# A nanobody against a Deinococcus cupin

A glutamate stood out at this site, an acidic side chain in the company of leucines and aromatic rings. It belonged to our target, a cupin type-2 domain-containing protein from Deinococcus. Every structure and every shift in binding that follows came from prediction, and none from measurement.

Here is the target: MERLTMSENVNVGEFTALPARVGMLSFAAGTVLPPGSHEQDEISFIHSGVLRAVSGGQSYTLRGGDVTLIPAGEVHEAEVLEDVTLSYVLLEKL

And here is the starting nanobody: EVQLVESGGGLVQPGGSLRLSCAASGFTFSKYNMYWVRQAPGKGLEWVATIESKDNPTYYVDSVKGRFTISRDNAKKSLYLQMNSLRAEDTAVYYCARNKEPDDAFYYIESLGKYRGQGTLVTVSS

This is the structural model for those sequences.
């Protein structure tokens, strides 16, 4: 069994043994995630908190209990409104 | 050893221009997303601009759009920020930064603060 333990308001680790990257993040309120893109499809599970996202030109308010998919290459950004914890899966291309 | 060395800061009047440079060494520059971040007196770090390694898409914070241009020269391992129409609010120490790994899917202001140079001061004043 491999375990990731939440410890800081930054990425705390990833599992990389699969054609996927799986990890956890925490962000303090006021954190800004600048616009960017990546080649992986991204699935995120919001455990707690509130963040405002813009993805593919559309705005969202994301909260604990939400699950998101950001398609590969889609430009996205976010602002953390209340301390956030989430888990993510990045699907590597084969 | 990874090094990022900023230069080109100085004192300029409102409406003026400056061009910042960043010399990189100790890593494969062309594989990294590169960023400019700044820190105004008494404030935290603020992201300013990004240039991605793949096909070089660029992104800017709203307050500098249309005034600042980020660019890179992979052959010279250099990053640039052309700053036009400078305002007093642009006064800050400017840092060149990279992401932690070439394949990082997440970049955020705290991570960018760890992989940055010593900074160059820009003062916009009458």
């Amino acid at each position: 069994m491999e375990r990731l333990t939440m410890s800081e308001n930054v990425n705390v680790g990833e599992f990389t043994a699969l054609p996927a990257r799986v990890g956890m993040l925490s962000f303090a309120a006021g954190t800004v995630l600048p616009p960017g893109s990546h080649e992986q499809d991204e699935i995120s599970f919001i455990h707690s908190g509130v963040l405002r996202a813009v993805s593919g030109g559309q705005s969202y308010t994301l909260r604990g209990g939400d699950v998101t998919l950001i398609p590969a290459g889609e430009v996205h950004e976010a602002e953390v409104l209340e301390d956030v914890t989430l888990s993510y899966v990045l699907l590597e291309k084969l | 050893e990874v090094q990022l060395v900023e230069s080109g800061g100085g004192l300029v009047q409102p409406g003026g221009s400056l061009r910042l440079s960043c010399a990189a060494s100790g890593f494969t520059f062309s594989k990294y997303n590169m960023y400019w971040v700044r820190q105004a007196p008494g404030k935290g770090l603020e992201w300013v601009a990004t240039i991605e390694s793949k096909d070089n898409p660029t992104y800017y914070v709203d307050s500098v759009k249309g005034r600042f241009t980020i660019s890179r020269d992979n052959a010279k391992k250099s990053l640039y920020l052309q700053m036009n129409s400078l305002r007093a609010e642009d006064t800050a120490v400017y840092y060149c930064a990279r992401n932690k790994e070439p394949d990082d899917a997440f970049y955020y202001i705290e991570s960018l603060g760890k992989y940055r140079g010593q900074g160059t001061l820009v003062t916009v004043s009458s």

Residues are numbered sequentially along each chain, without an antibody numbering scheme. Each round mutated the best design so far, the incumbent, and was judged against it.

## The strand face and the acidic loop residue

Round one changed the binder's phenylalanine 106 to tyrosine, in CDR3. According to the prediction, this made the binder no better or worse at holding the target. Phenylalanine had rested against target Leu25, Tyr88, Leu90 and that glutamate, Glu42. Tyrosine added hydrogen bonds to target Glu42 and Ser44 but left Leu90, perhaps an even trade. The incumbent stayed.

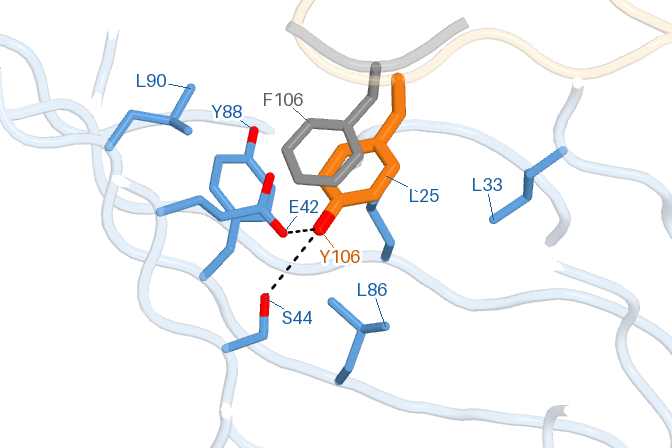
Phenylalanine 106 (gray) to tyrosine (orange), with target residues in blue, including Leu25, Glu42, Ser44 and Tyr88. Only one of the repeated predictions is pictured each time, with dashes for its possible hydrogen bonds; the discussion ignores those that don't recur across predictions.

Round two took CDR2's lysine 54 to arginine. In this variant, the predicted interaction with the target was preserved. Lysine had formed a salt bridge with Glu39 in the target's loop, and arginine stayed in contact without the bridge. Keeping a positive charge nearby may have been enough. Lysine was retained.

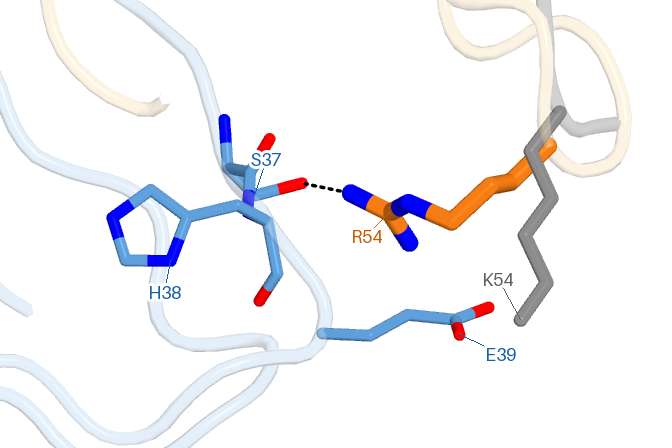
Lysine 54 to arginine, beside target Ser37, His38 and Glu39.

## Along CDR3

Round three combined two binder mutations, tyrosine 107 to glutamine and tyrosine 108 to isoleucine. Basically, the pair pushed predicted binding sharply upward and became the incumbent. Tyr107 had lain against target Pro34 and Gly36 and hydrogen-bonded to the Pro35 backbone, whereas glutamine only grazed Val32, Leu33 and Pro34. Ile108 kept the old contacts with target Phe27 and Leu33 and added Thr31.

Elsewhere, binder Ile109 settled onto target Val32 and Pro34, and binder Tyr59 gained a hydrogen bond to target Ser37, although binder Phe106 lost target Leu90. Shedding bulky rings may have let CDR3 seat better, but neither mutation could be credited alone.

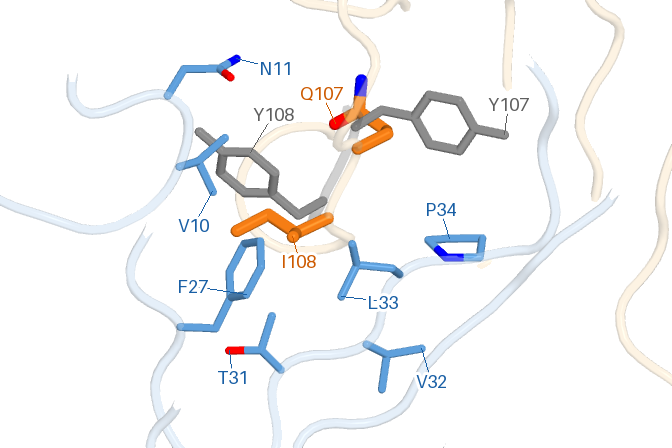
Tyrosine 107 to glutamine and tyrosine 108 to isoleucine, with target Phe27 and Thr31 through Pro34.

For round four, consider the binder's alanine 105 to aspartate, which greatly worsened modelled binding. Alanine's methyl group had nestled against target His38 and Leu90. The aspartate variant could not be placed reliably, so its contacts were unknown. Plausibly, that snug spot could not accommodate a larger, charged group. Alanine stayed.

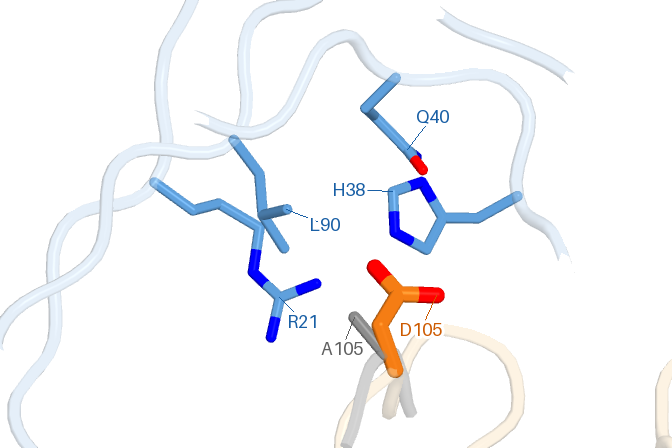
Alanine 105 to aspartate, near target Arg21, His38, Gln40 and Leu90.

Round five changed the binder's isoleucine 108 to threonine. Owing to this mutation, the complex was predicted to strengthen, and threonine was carried forward. It touched the same target residues, Phe27, Thr31 and Leu33, while binder Phe106 now reached Phe27 as well. Threonine is branched like isoleucine but smaller, so it may have made room for that nearby ring.

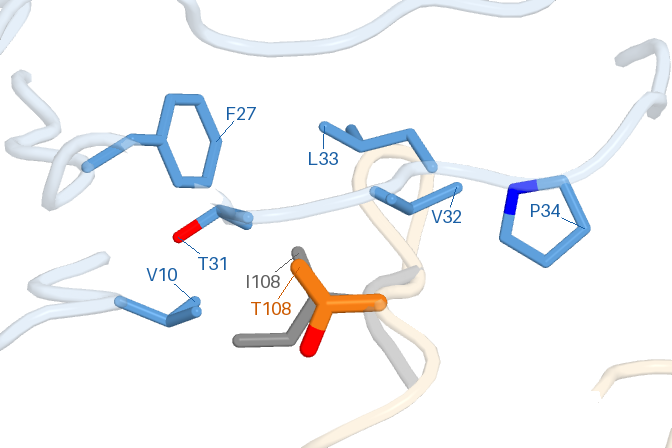
Isoleucine 108 to threonine, with target Phe27, Thr31 and Leu33.

## CDR2 and the target loop around Ser37

Round six turned the binder's glutamate 52 to leucine. With this mutation, computed binding weakened severely. Glutamate had hydrogen-bonded to the backbone and side chain of target Ser37. Leucine's side chain cannot do that, and it leaned on target Gly36 and Val75 instead. Binder Asn33 and Thr50 found hydrogen bonds to the target loop's backbone, but binder Tyr59 lost its bond to Ser37, and binder Asp103 came near the like charge of target Glu92. Glutamate, which seemed to hold the interface in register, was kept.

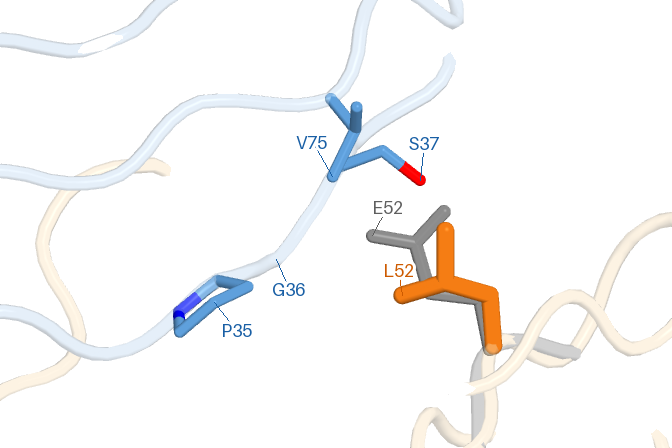
Glutamate 52 to leucine, with the old binder laid onto the new pose, beside target Pro35, Gly36, Ser37 and Val75.

Round seven changed the binder's tyrosine 59 to serine. According to the prediction, this made the binder far worse at holding the target. Tyrosine had covered target Pro35, Gly36 and Val75 while hydrogen-bonding to Ser37, and serine kept only Pro35. A hydroxyl was apparently of little use without the ring's reach and surface. The incumbent stood.

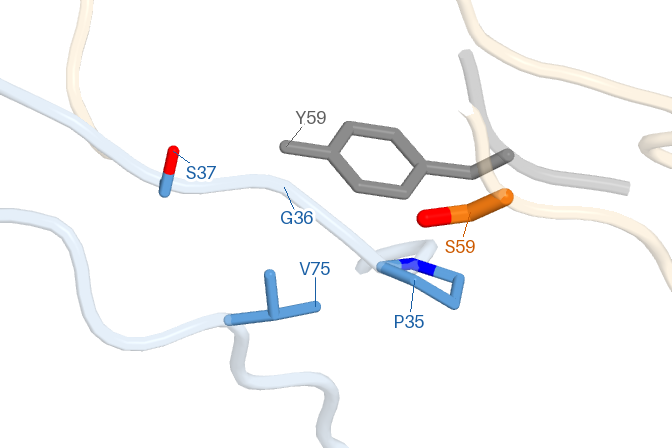
Tyrosine 59 to serine, with target Pro35, Gly36, Ser37 and Val75.

## The patch around target Phe27 and Leu33

Round eight took the binder's threonine 108 to phenylalanine. In this variant, the modelled interaction was greatly weakened. The ring still met target Phe27, Thr31 and Leu33, but binder Phe106 lost Phe27 and Leu33, and binder Ile109 lost target Val32. The extra bulk probably displaced its own neighbours. Threonine remained.

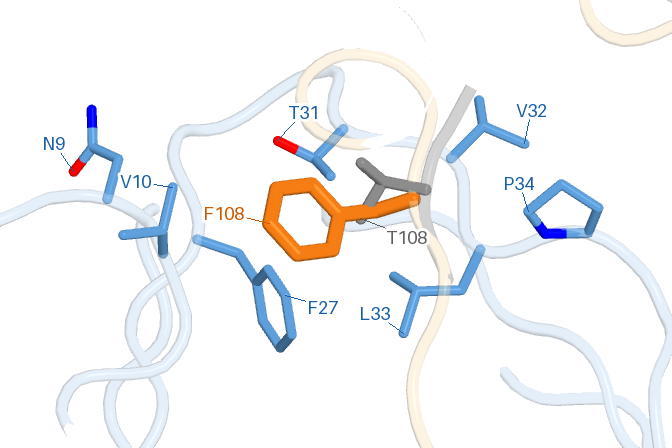
Threonine 108 to phenylalanine, beside target Phe27, Thr31, Val32 and Leu33.

Round nine paired aspartate 103 to tyrosine with threonine 108 to serine, both in CDR3. Basically, they pushed predicted binding steeply downward, and neither was kept. Tyr103 preserved the backbone hydrogen bond to target Arg21 and added contacts with Gln40, Leu90 and Glu92, while binder Asp104 gained a salt bridge to Arg21. Ser108, however, held target Phe27 without Thr31 or Leu33. Binder Tyr59 also lost its bond to target Ser37, and binder Ala105 and Ile109 slipped off target His38 and Val32, respectively. The losses seemed to outweigh the gains, though the blame could not be divided.

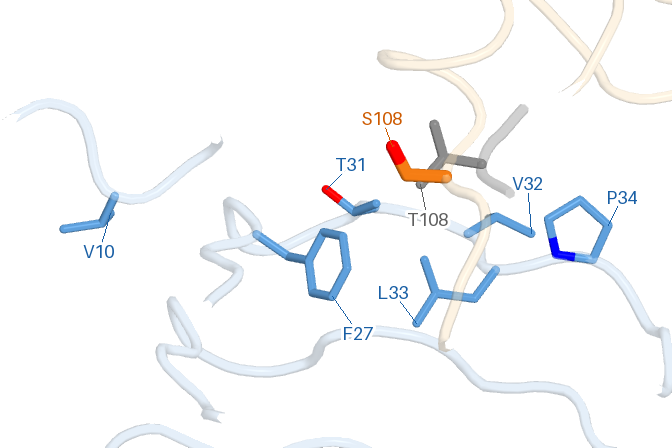
Threonine 108 to serine, with target Phe27, Thr31, Val32 and Leu33.

For round ten, consider again the binder's phenylalanine 106 to tyrosine, which this time greatly worsened expected binding and was dropped. The hydroxyl again bonded to target Glu42 and Ser44, but binder Ala105 lost target His38, and binder Ile109 lost target Pro34. Perhaps the reseated CDR3 had less room for it. A mutation tolerated in one background can be costly in another.

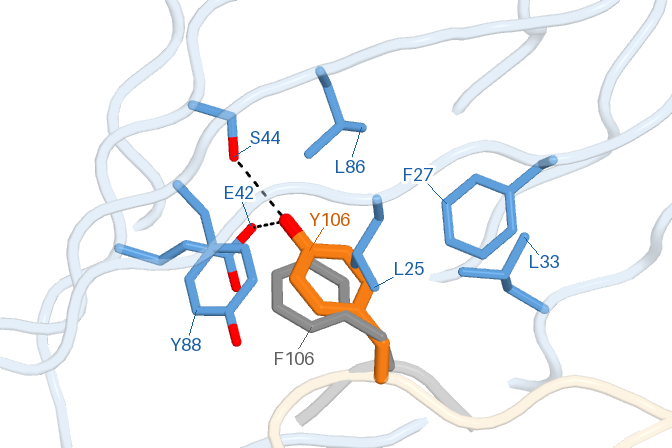
Phenylalanine 106 to tyrosine, among target Leu25, Phe27, Leu33, Glu42, Ser44 and Tyr88.

Round eleven changed the same phenylalanine 106 to glycine. Owing to this mutation, the modelled complex weakened drastically. The ring had spanned target Leu25, Phe27, Leu33, Glu42 and Tyr88, whereas glycine scarcely reached the leucines and Phe27. That probably left hydrophobic surface uncovered and made CDR3 floppier. Phenylalanine stayed.

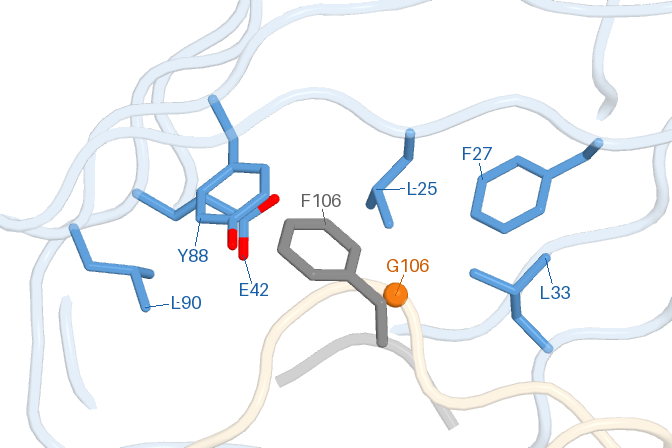
Phenylalanine 106 to glycine, among target Leu25, Phe27, Leu33, Glu42 and Tyr88.

Round twelve took the binder's glutamine 107 to threonine. With this mutation, predicted binding improved, giving a new incumbent. Both side chains merely brushed target Val32, Leu33 and Pro34, so the contacts did not explain the gain.

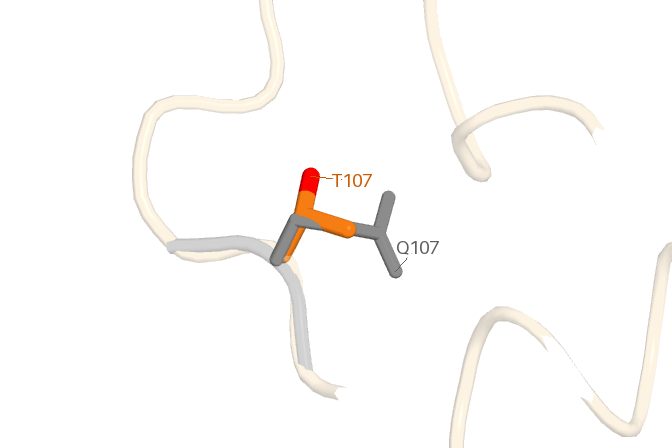
Glutamine 107 to threonine, with no target residue close enough to be drawn.

## Across CDR2 and CDR3

Round thirteen repeated the binder's lysine 54 to arginine. According to the prediction, the binder held the target about as well as before. This time arginine matched lysine's packing and salt bridge with target Glu39, suggesting that either positive side chain could serve. The incumbent kept lysine.

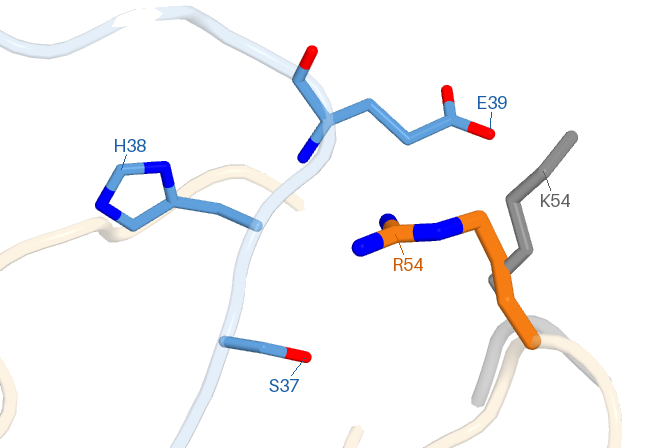
Lysine 54 to arginine, near target Ser37, His38 and Glu39.

Round fourteen changed the binder's threonine 108 to tryptophan. In this variant, the computed interaction was severely weakened. Tryptophan kept target Phe27, Thr31 and Leu33 and even reached Val10, but binder Phe106 lost Phe27 and Leu33, as in round eight. Again, a large ring seemed to compete with its neighbour for the same surface. Threonine was retained.

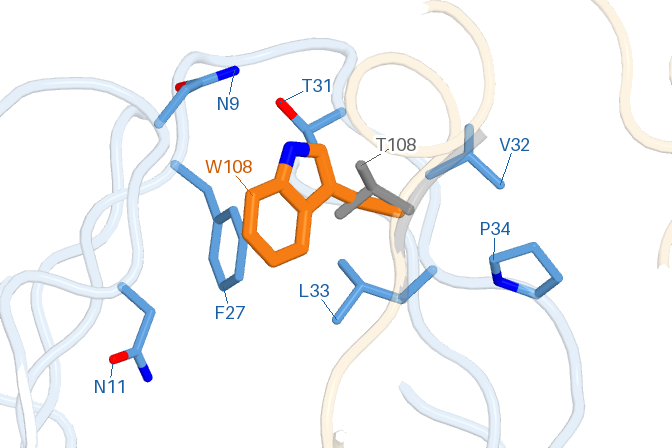
Threonine 108 to tryptophan, beside target Phe27, Thr31, Val32 and Leu33.

Round fifteen combined glutamate 52 to threonine with tyrosine 59 to glutamine, in CDR2. Basically, the pair pushed modelled binding far downward and was discarded. Thr52 only skimmed target Ser37, and Gln59 kept just target Val75. Both were polar, yet neither reproduced the hydrogen bonds to Ser37, which suggested that length and shape mattered too. Their separate effects were unresolved.

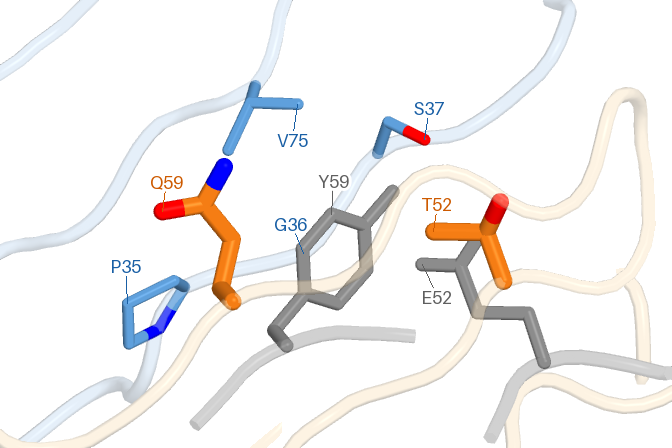
Glutamate 52 to threonine and tyrosine 59 to glutamine, with target Pro35, Gly36, Ser37 and Val75.

For round sixteen, consider the binder's glutamate 52 to tyrosine, which worsened predicted binding. Tyrosine lay against target Gly36 and Ser37 and kept a hydrogen bond to the Ser37 backbone, but lost the bond to its side chain. That partial substitute may explain why the setback was milder than with leucine. Glutamate stayed.

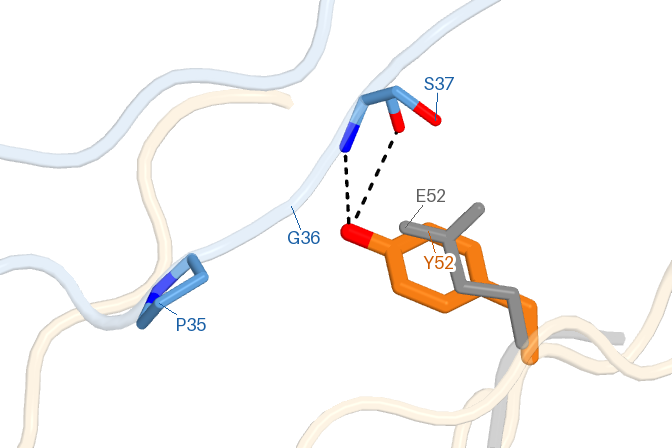
Glutamate 52 to tyrosine, beside target Pro35, Gly36 and Ser37.

## The whole interface

The best design overall was the incumbent from round twelve, predicted to bind far better than the start. Its net changes were tyrosine 107 to threonine and tyrosine 108 to threonine.

Here is its sequence: EVQLVESGGGLVQPGGSLRLSCAASGFTFSKYNMYWVRQAPGKGLEWVATIESKDNPTYYVDSVKGRFTISRDNAKKSLYLQMNSLRAEDTAVYYCARNKEPDDAFTTIESLGKYRGQGTLVTVSS

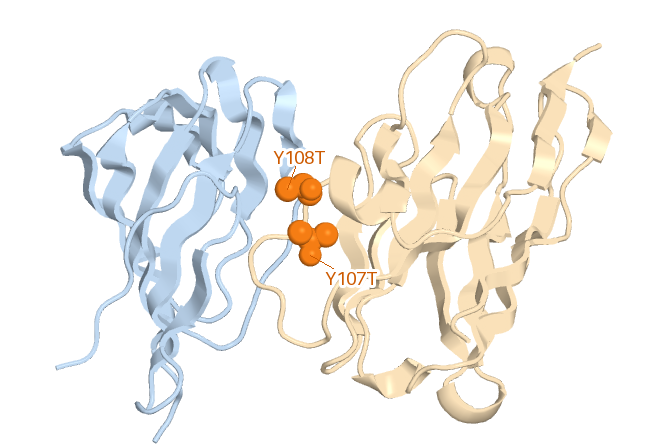
The final complex, with the target pale blue, the binder pale orange and the side chains that differ from the start as orange spheres.

So what did this target want from a binder? Against its strands, the predictions favored phenylalanine at binder position 106, spread over target Leu25, Phe27, Leu33 and Tyr88 beside Glu42. They favored compact neighbours for that ring: alanine at 105 and threonines at 107 and 108. Binder Asp103 and Ile109 flanked this stretch with backbone hydrogen bonds to target Arg21 and Val32, respectively.

At the target's loop, they favored binder Glu52 and Tyr59, both hydrogen-bonded to target Ser37, and either lysine or arginine at binder position 54, facing target Glu39. The binder's framework Trp47, never varied, rested on target Pro34 and Pro35.

The predictions argued against large rings at binder position 108, aspartate at 105, glycine at 106 and, once its neighbours were small, tyrosine there. They also disfavored giving up the hydrogen bonds to target Ser37. Repeatedly, a side chain's new contacts failed to pay off when its neighbours lost theirs.